# Shaping a nanobody against an OmpA-like domain

The surface this nanobody covers, on a bacterial OmpA-like peptidoglycan-associated protein, is formed by one face of a helix and the strands beside it. Valine, leucine and isoleucine side chains make much of it nonpolar, with charged residues around the edges.

Target sequence: MEAAQARTTQPLTRIEVNGHTDTSGPARYNQGLSERRAAAVAAELVRLGVPRHEIVTRGLGQTQPMVPTPDNTREPQNRRVEIVLR

Starting nanobody: QVQLVESGGGLVQAGGSLRLSCAASGRTSSINAMGWFRQAPGKERESVAAIILAIGLKHYADSVKGRFTISRDNSKNTVYLQMNSLKPEDTAVYYCAAGYFFPILSASEVDYWGQGTQVTVSS

Predicted starting complex, target first:
Amino acid sequence: MEAAQARTTQPLTRIEVNGHTDTSGPARYNQGLSERRAAAVAAELVRLGVPRHEIVTRGLGQTQPMVPTPDNTREPQNRRVEIVLR
Amino acid sequence: QVQLVESGGGLVQAGGSLRLSCAASGRTSSINAMGWFRQAPGKERESVAAIILAIGLKHYADSVKGRFTISRDNSKNTVYLQMNSLKPEDTAVYYCAAGYFFPILSASEVDYWGQGTQVTVSS
């Protein structure tokens, strides 16, 4: 494998489904919740015809907020599932 | 906050065509899906078409497949509904919809609604 060729070779298209929470509630619980949200959205994409092997899911819990907040803060914009084409 | 403004509704004879537009403004970067719902008198609001913005995946209600086409411009701030071969049963108020999460195949998945535009198809 060559580093320069790795940059020029097109990888398989990947659809990333990233689950997020706000900072309200325990971080461990939010990690699990974000994973379940990502899985639910991915299941909907499969039902709509997206091949499962093109989908990668991640739960990111409260660690990557869209809107910065203090800890233990409800923020609907941070409670999201992000779909990204790689 | 996101605002959705529809245009393009009107009166058309059966077999005719209309093109609806929906312009989105505000904090649109968090929107995963946009689409169209419709509500005929005495009926529940139902999904017509939806598009998942990041991947371009489109979904249509069975009653409109082959006749309606959802599309977007390159800015991803505007979606269109091309409505061909219109039938009287397509008469309804058409609402633009946007959502943070799911593909907005039901009204409960919608986070933002437009004000609606009337489409009337005469026989």

Numbering runs sequentially along each chain and follows no antibody scheme. All structures and changes in binding described here come from computation, not experiment.

At the start, the nanobody's CDR1 loop meets target Gln77, Val81 and Ile83. CDR2 covers target Ile15, Leu48, Ile83 and Leu85, while CDR3 spans the helix and the stretch from Arg79 to Val81. Each design edits the nanobody and is compared with the baseline, the best sequence so far.

## CDR3 across the helix and strand

The first design changes phenylalanine 102 to serine, an edit predicted to be harmless. Phe102 rests on Ala40 and Val41 of the target helix, whereas serine only grazes Val41. In this sequence the ring appears dispensable, but nothing is gained and the baseline stays.

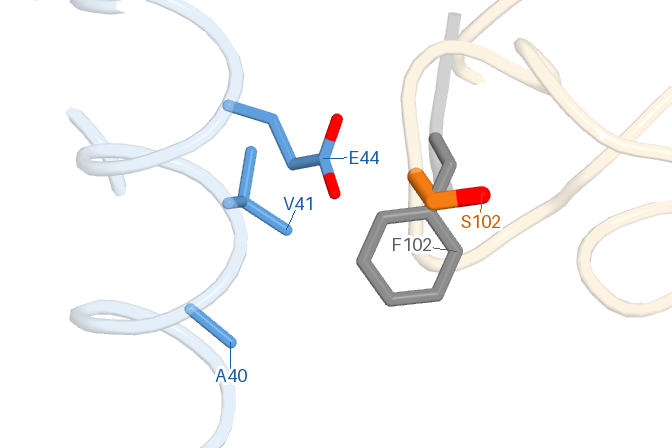
Phenylalanine 102 to serine beside target Ala40, Val41 and Glu44, with the old side chain gray, the new one orange and the target blue. Throughout, dashed lines are the polar contacts of just the one model drawn; the text goes by what most predictions agree on, which may be fewer bonds.

Next door, phenylalanine 101 to leucine comes out level in the prediction. Leucine keeps the contacts with target Arg80 and Val81 but drops Arg79, and the binder's Arg27 loses its hydrogen bond to target Gln77. A smaller nonpolar side chain seems adequate, though it is not adopted.

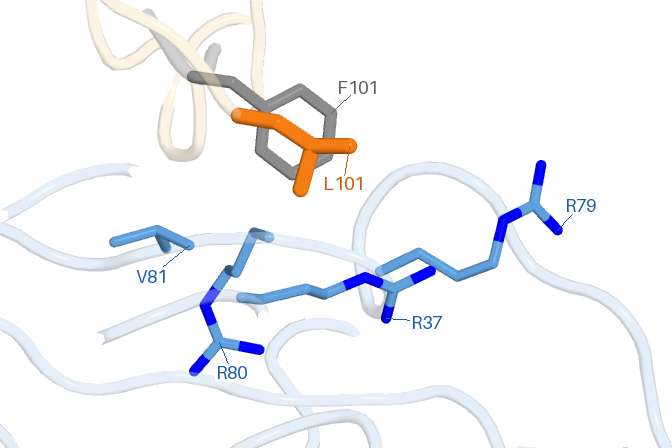
Phenylalanine 101 to leucine, with target Arg37, Arg79, Arg80 and Val81.

Changing tyrosine 100 to phenylalanine makes no real difference by the score. Either ring just brushes target Val81, so the hydroxyl that distinguishes them probably contributes little. Tyrosine stays.

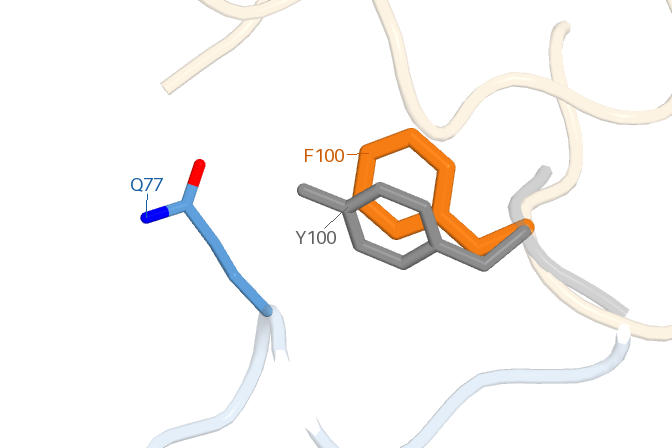
Tyrosine 100 to phenylalanine near target Gln77.

Isoleucine 52 to phenylalanine in CDR2, together with phenylalanine 102 to histidine, is expected to hurt. Ile52 lies at the fringe of target Leu45 and Ile83, and Phe102 sits on the helix, but the edited nanobody cannot be placed reliably. Crowding at 52 or added polarity at 102 could be responsible; both edits are dropped.

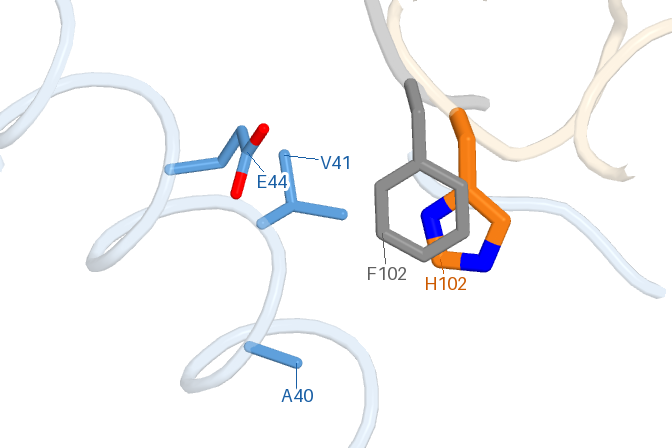
Phenylalanine 102 to histidine, with target Ala40, Val41 and Glu44.

Tyrosine 100 to arginine is predicted to strengthen binding. Where tyrosine hardly engages the target, arginine hydrogen-bonds to the backbone of target Pro76 and Arg79. Its long side chain ends in several hydrogen-bond donors, well suited to backbone carbonyls, and this anchoring plausibly explains the gain. The design becomes the baseline.

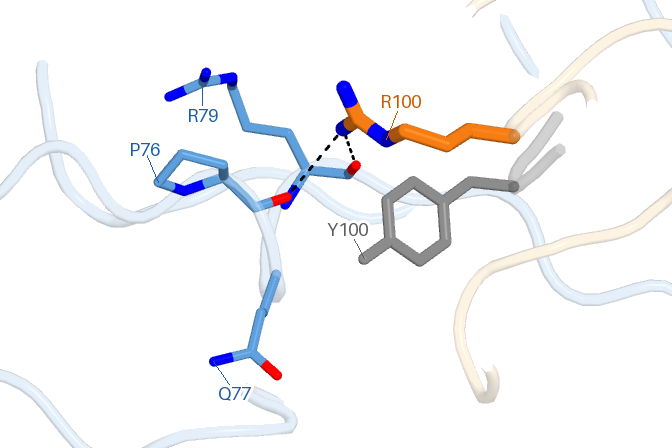
Tyrosine 100 to arginine among target Pro76, Gln77 and Arg79.

From there, arginine 100 to threonine scores about evenly. The bonds to target Pro76 and Arg79 disappear, but the backbone of Thr100 bonds to that of target Val81. Binder Phe101 and Leu105 also pick up target Arg37 and Glu44, respectively, while binder Pro103 leaves Leu48. Position 100 may therefore have more than one way to grip the target's backbone. Arginine is retained.

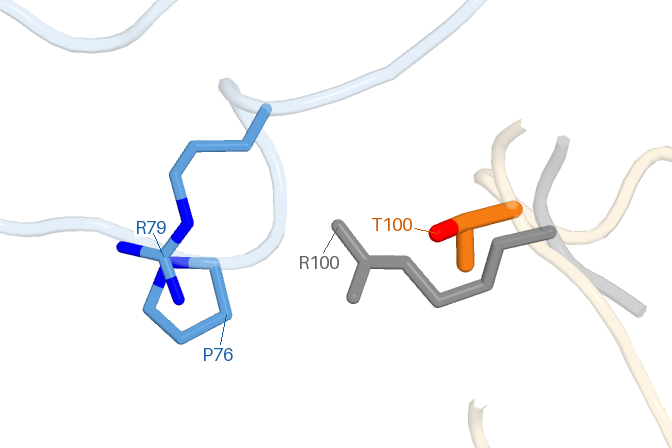
Arginine 100 to threonine, with target Pro76 and Arg79.

Proline 103 to tyrosine comes out far behind in the prediction. Proline lies against Glu44 and Leu48 of the target helix, and with tyrosine no dependable complex emerges. Proline is compact and restricts the backbone, so its replacement may disturb both the fit and the shape of CDR3. The edit is discarded.

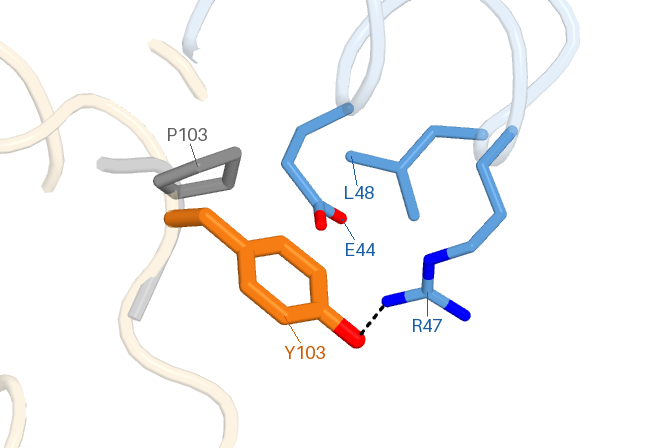
Proline 103 to tyrosine beside target Glu44, Arg47 and Leu48.

## CDR1 and CDR2 on the strands

In CDR1, asparagine 32 to leucine is predicted to be neutral. Leucine gives up a hydrogen bond to the backbone of target Val81, keeps Ile83 and adds Val41. Other contacts shuffle: binder Arg27 gains a salt bridge to target Glu75, for example, while binder Ile55 loses target Ile15. The gains and losses seem to cancel, and the baseline holds.

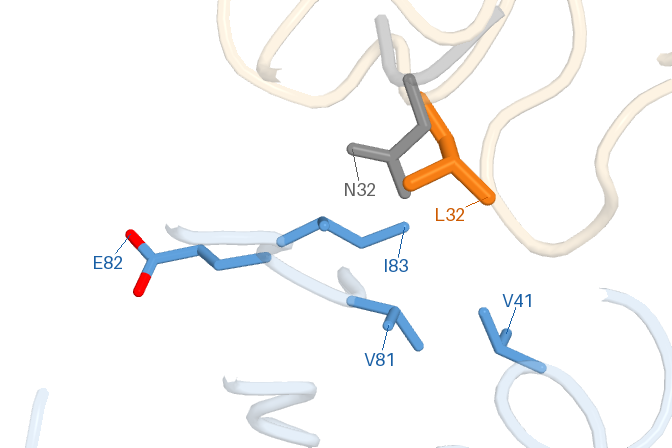
Asparagine 32 to leucine, with target Val41, Val81, Glu82 and Ile83.

In CDR2, isoleucine 55 to leucine is superior by the score. Isoleucine touches target Ile15 and Leu85; leucine keeps both and also reaches Leu45 and Ile83. The two are isomers, but leucine branches farther from the backbone, which apparently lets it fill this nonpolar patch more completely. Leu55 joins Arg100 in the baseline.

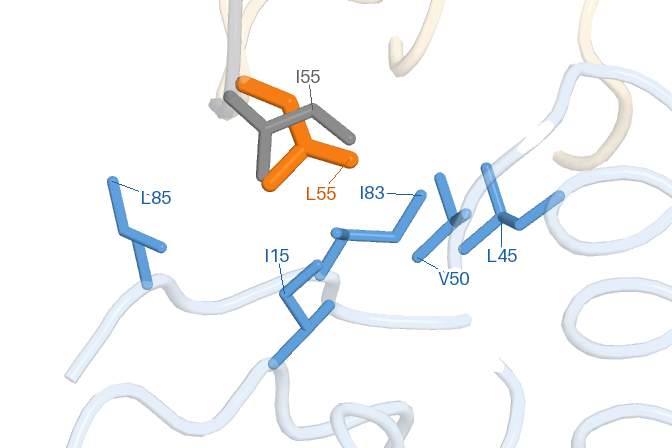
Isoleucine 55 to leucine among target Ile15, Leu45, Val50, Ile83 and Leu85.

## The helix at Glu44 and Leu48

Proline 103 to isoleucine is predicted to weaken binding greatly. As with tyrosine, the model finds no convincing placement to replace the one with proline against the target helix. Since an aromatic and an aliphatic substitute fare alike, proline's particular geometry probably matters more than nonpolar bulk, and it stays.

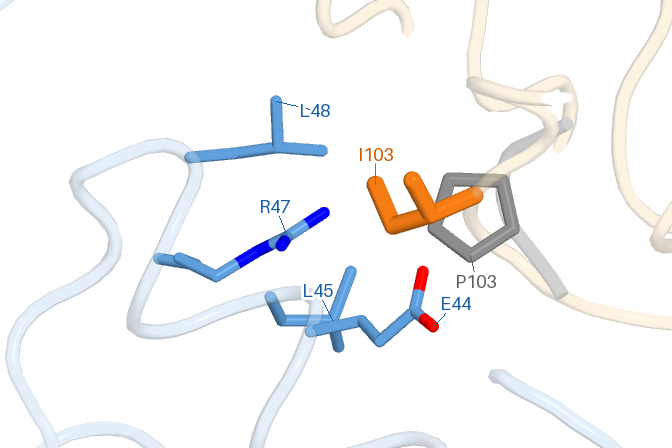
Proline 103 to isoleucine, overlaid on the earlier design's pose, with target Glu44, Leu45, Arg47 and Leu48.

Leucine 105 to arginine is inferior by the score. Arginine preserves leucine's contact with target Leu48 and forms a salt bridge with Glu44, but it also lies against the target's Arg47. Repulsion from that second neighbor may outweigh the new attraction, so a charge needs judging against all its surroundings. Leucine remains.

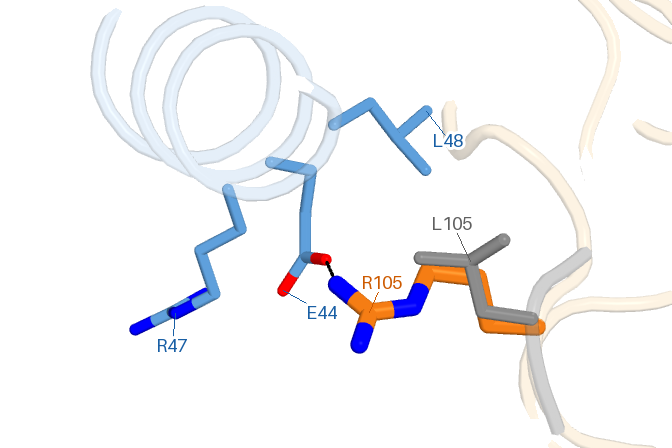
Leucine 105 to arginine near target Glu44, Arg47 and Leu48.

## Around Val81 and Ile83

Asparagine 32 to threonine, combined with phenylalanine 101 to isoleucine, comes out far ahead in the prediction. Thr32 loses asparagine's hydrogen bond and only skims target Val81 and Ile83. Ile101 holds target Arg79, Arg80 and Val81 and adds Arg37. In CDR1, Ser29 and Ser30 now meet target Met66, and Ser30 also meets Gln77, while binder Phe102 and Pro103 each shed a helix contact.

The two smaller side chains may let the loops settle more favorably, though neither edit can be credited alone. Both enter the baseline.

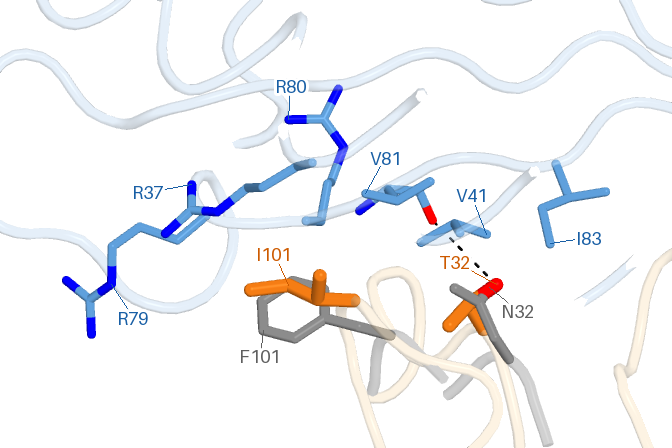
Phenylalanine 101 to isoleucine and asparagine 32 to threonine, with target Arg37, Val41, Arg79, Arg80, Val81 and Ile83.

The next design takes leucine 55 to isoleucine and isoleucine 101 to glycine, and is expected to hurt considerably. Position 55 loses target Leu45 and Ile83. Glycine, having no side chain, gives up the packing from target Arg37 to the Arg79–Val81 stretch. Binder Phe102 and Pro103 recover their helix contacts, but that seems too little to offset two thinned patches. Neither edit is kept.

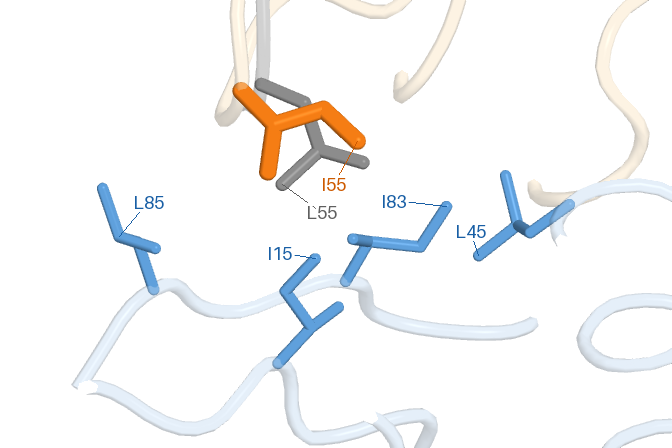
Leucine 55 to isoleucine, with target Ile15, Leu45, Ile83 and Leu85.

Isoleucine 101 to tyrosine is predicted to be very harmful. Yet tyrosine keeps all of isoleucine's partners and adds hydrogen bonds to target Arg37 and the backbone of Arg79. The contacts do not explain this result. The ring may impose strain, or its hydroxyl may be costly to remove from water. Ile101 stays.

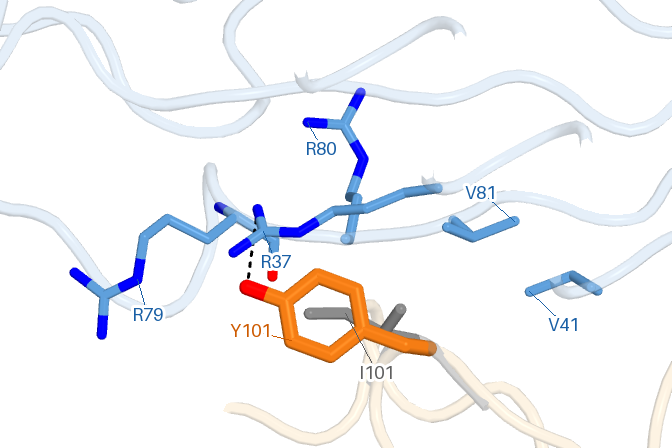
Isoleucine 101 to tyrosine among target Arg37, Val41, Arg79, Arg80 and Val81.

## The helix face and its flanks

Made on the current baseline, phenylalanine 102 to serine is far inferior by the score and is not kept. Serine again gives up the packing on target Ala40 and Val41. This time binder Ser29 also loses target Met66, and binder Ile101 loses Arg80, despite small gains elsewhere. The same edit is neutral in the starting sequence, which suggests that the revised interface leans more heavily on the ring. Tolerance of an edit can depend on the rest of the binder.

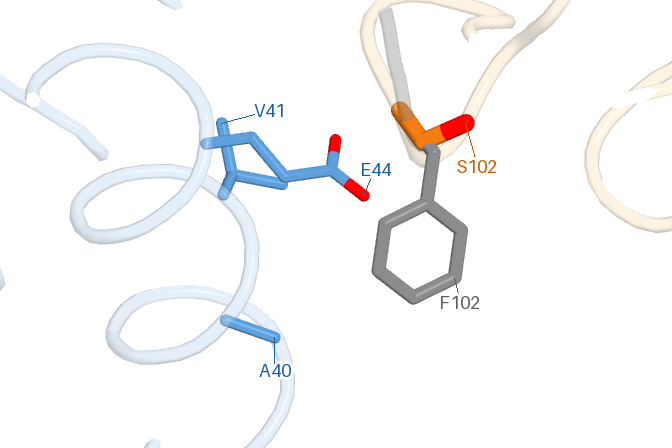
Phenylalanine 102 to serine, shown with target Ala40, Val41 and Glu44.

Pairing serine 29 to isoleucine with phenylalanine 102 to lysine is predicted to weaken binding sharply. Ile29 touches target Met66 just as serine does. Lys102 makes only glancing contact with target Val41 and Glu44, with no salt bridge. Losing the ring is the likelier cause, given the preceding design, but the edits are not separated and both are dropped.

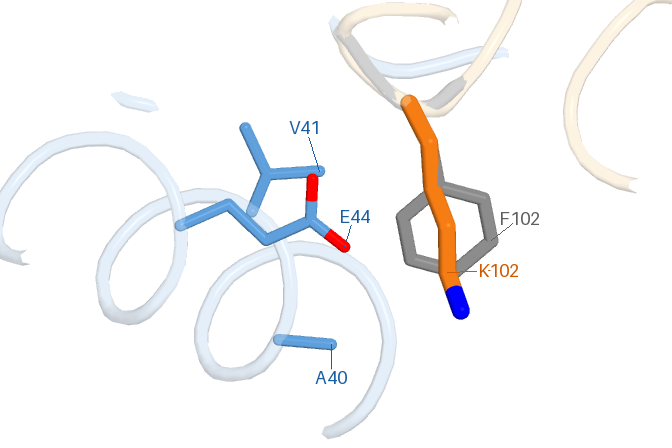
Phenylalanine 102 to lysine near target Ala40, Val41 and Glu44.

Threonine 32 to isoleucine plus glutamate 109 to arginine, in CDR3, comes out behind in the prediction. Ile32 sits more firmly on target Ile83, and Arg109 turns a like-charge pairing with target Glu44 into a salt bridge. However, binder Ser30, Ile101 and Phe102 lose target Gln77, Val81 and Ala40, respectively. The local gains may come at the expense of the wider fit, and the baseline is unchanged.

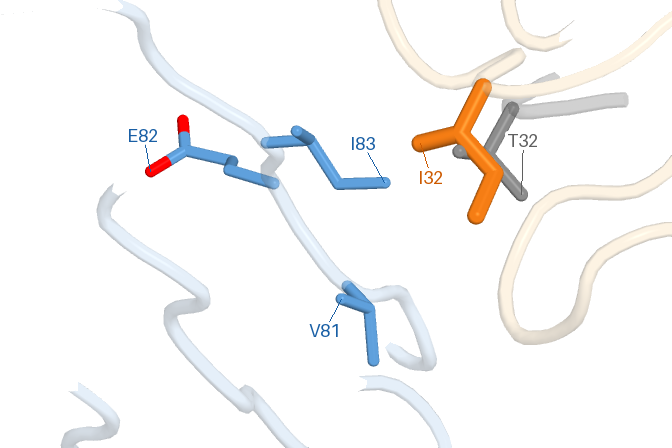
Threonine 32 to isoleucine, with target Val81, Glu82 and Ile83.

Threonine 32 to serine, along with leucine 55 to valine, is expected to hurt. Serine loses threonine's faint touch on target Ile83. Valine, like isoleucine at 55, reaches only target Ile15 and Leu85. The missing contacts with Leu45 and Ile83 are a plausible cause, although serine may share the blame. Both edits are set aside.

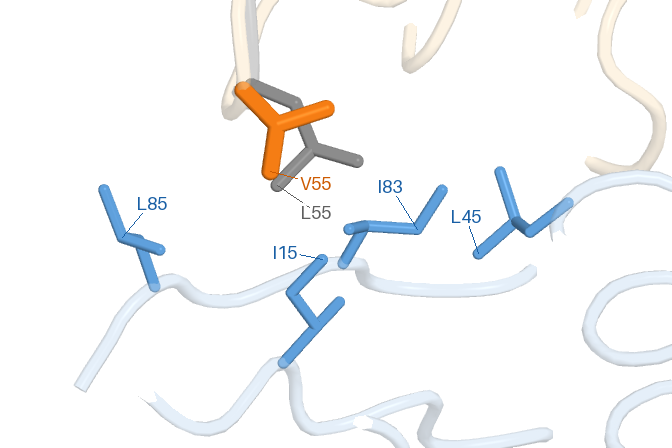
Leucine 55 to valine among target Ile15, Leu45, Ile83 and Leu85.

## The whole interface

The best design carries four edits: asparagine 32 to threonine, isoleucine 55 to leucine, tyrosine 100 to arginine and phenylalanine 101 to isoleucine. It is far superior to the starting nanobody by the score, and its interface is modelled with confidence.

Final nanobody: QVQLVESGGGLVQAGGSLRLSCAASGRTSSITAMGWFRQAPGKERESVAAIILALGLKHYADSVKGRFTISRDNSKNTVYLQMNSLKPEDTAVYYCAAGRIFPILSASEVDYWGQGTQVTVSS

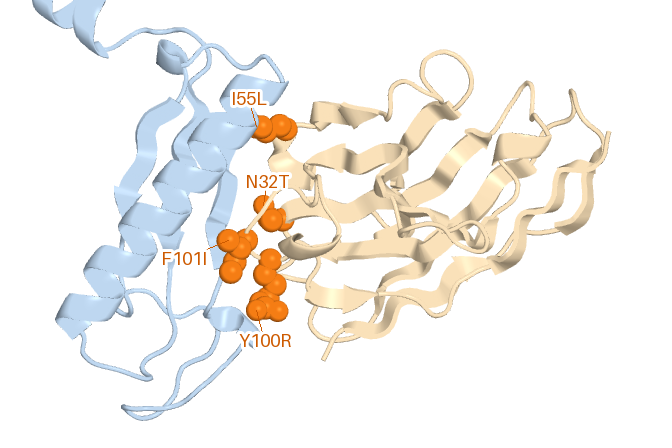
The final complex, with the target pale blue, the nanobody pale orange and side chains that differ from the start as orange spheres.

The predictions favor nonpolar side chains of the appropriate shape at the center. Binder position 55 does best with leucine, spanning target Ile15, Leu45, Ile83 and Leu85. Position 101 suits isoleucine between target Arg37 and the Arg79–Val81 stretch, at least alongside threonine at 32. The target helix is best covered by the binder's Phe102 on Ala40 and Val41, Pro103 on Glu44 and Leu105 on Leu48. At position 100, the predictions prefer a residue that hydrogen-bonds to the target's backbone, as arginine and threonine do.

They argue against replacing Pro103, removing the Phe102 ring once the other edits are in place, and putting tyrosine at 101. Side chains that fall short at 55 or 101 also appear in poorer designs. So do both arginines that pair with target Glu44: on this surface, an extra salt bridge or hydrogen bond does not guarantee a better prediction.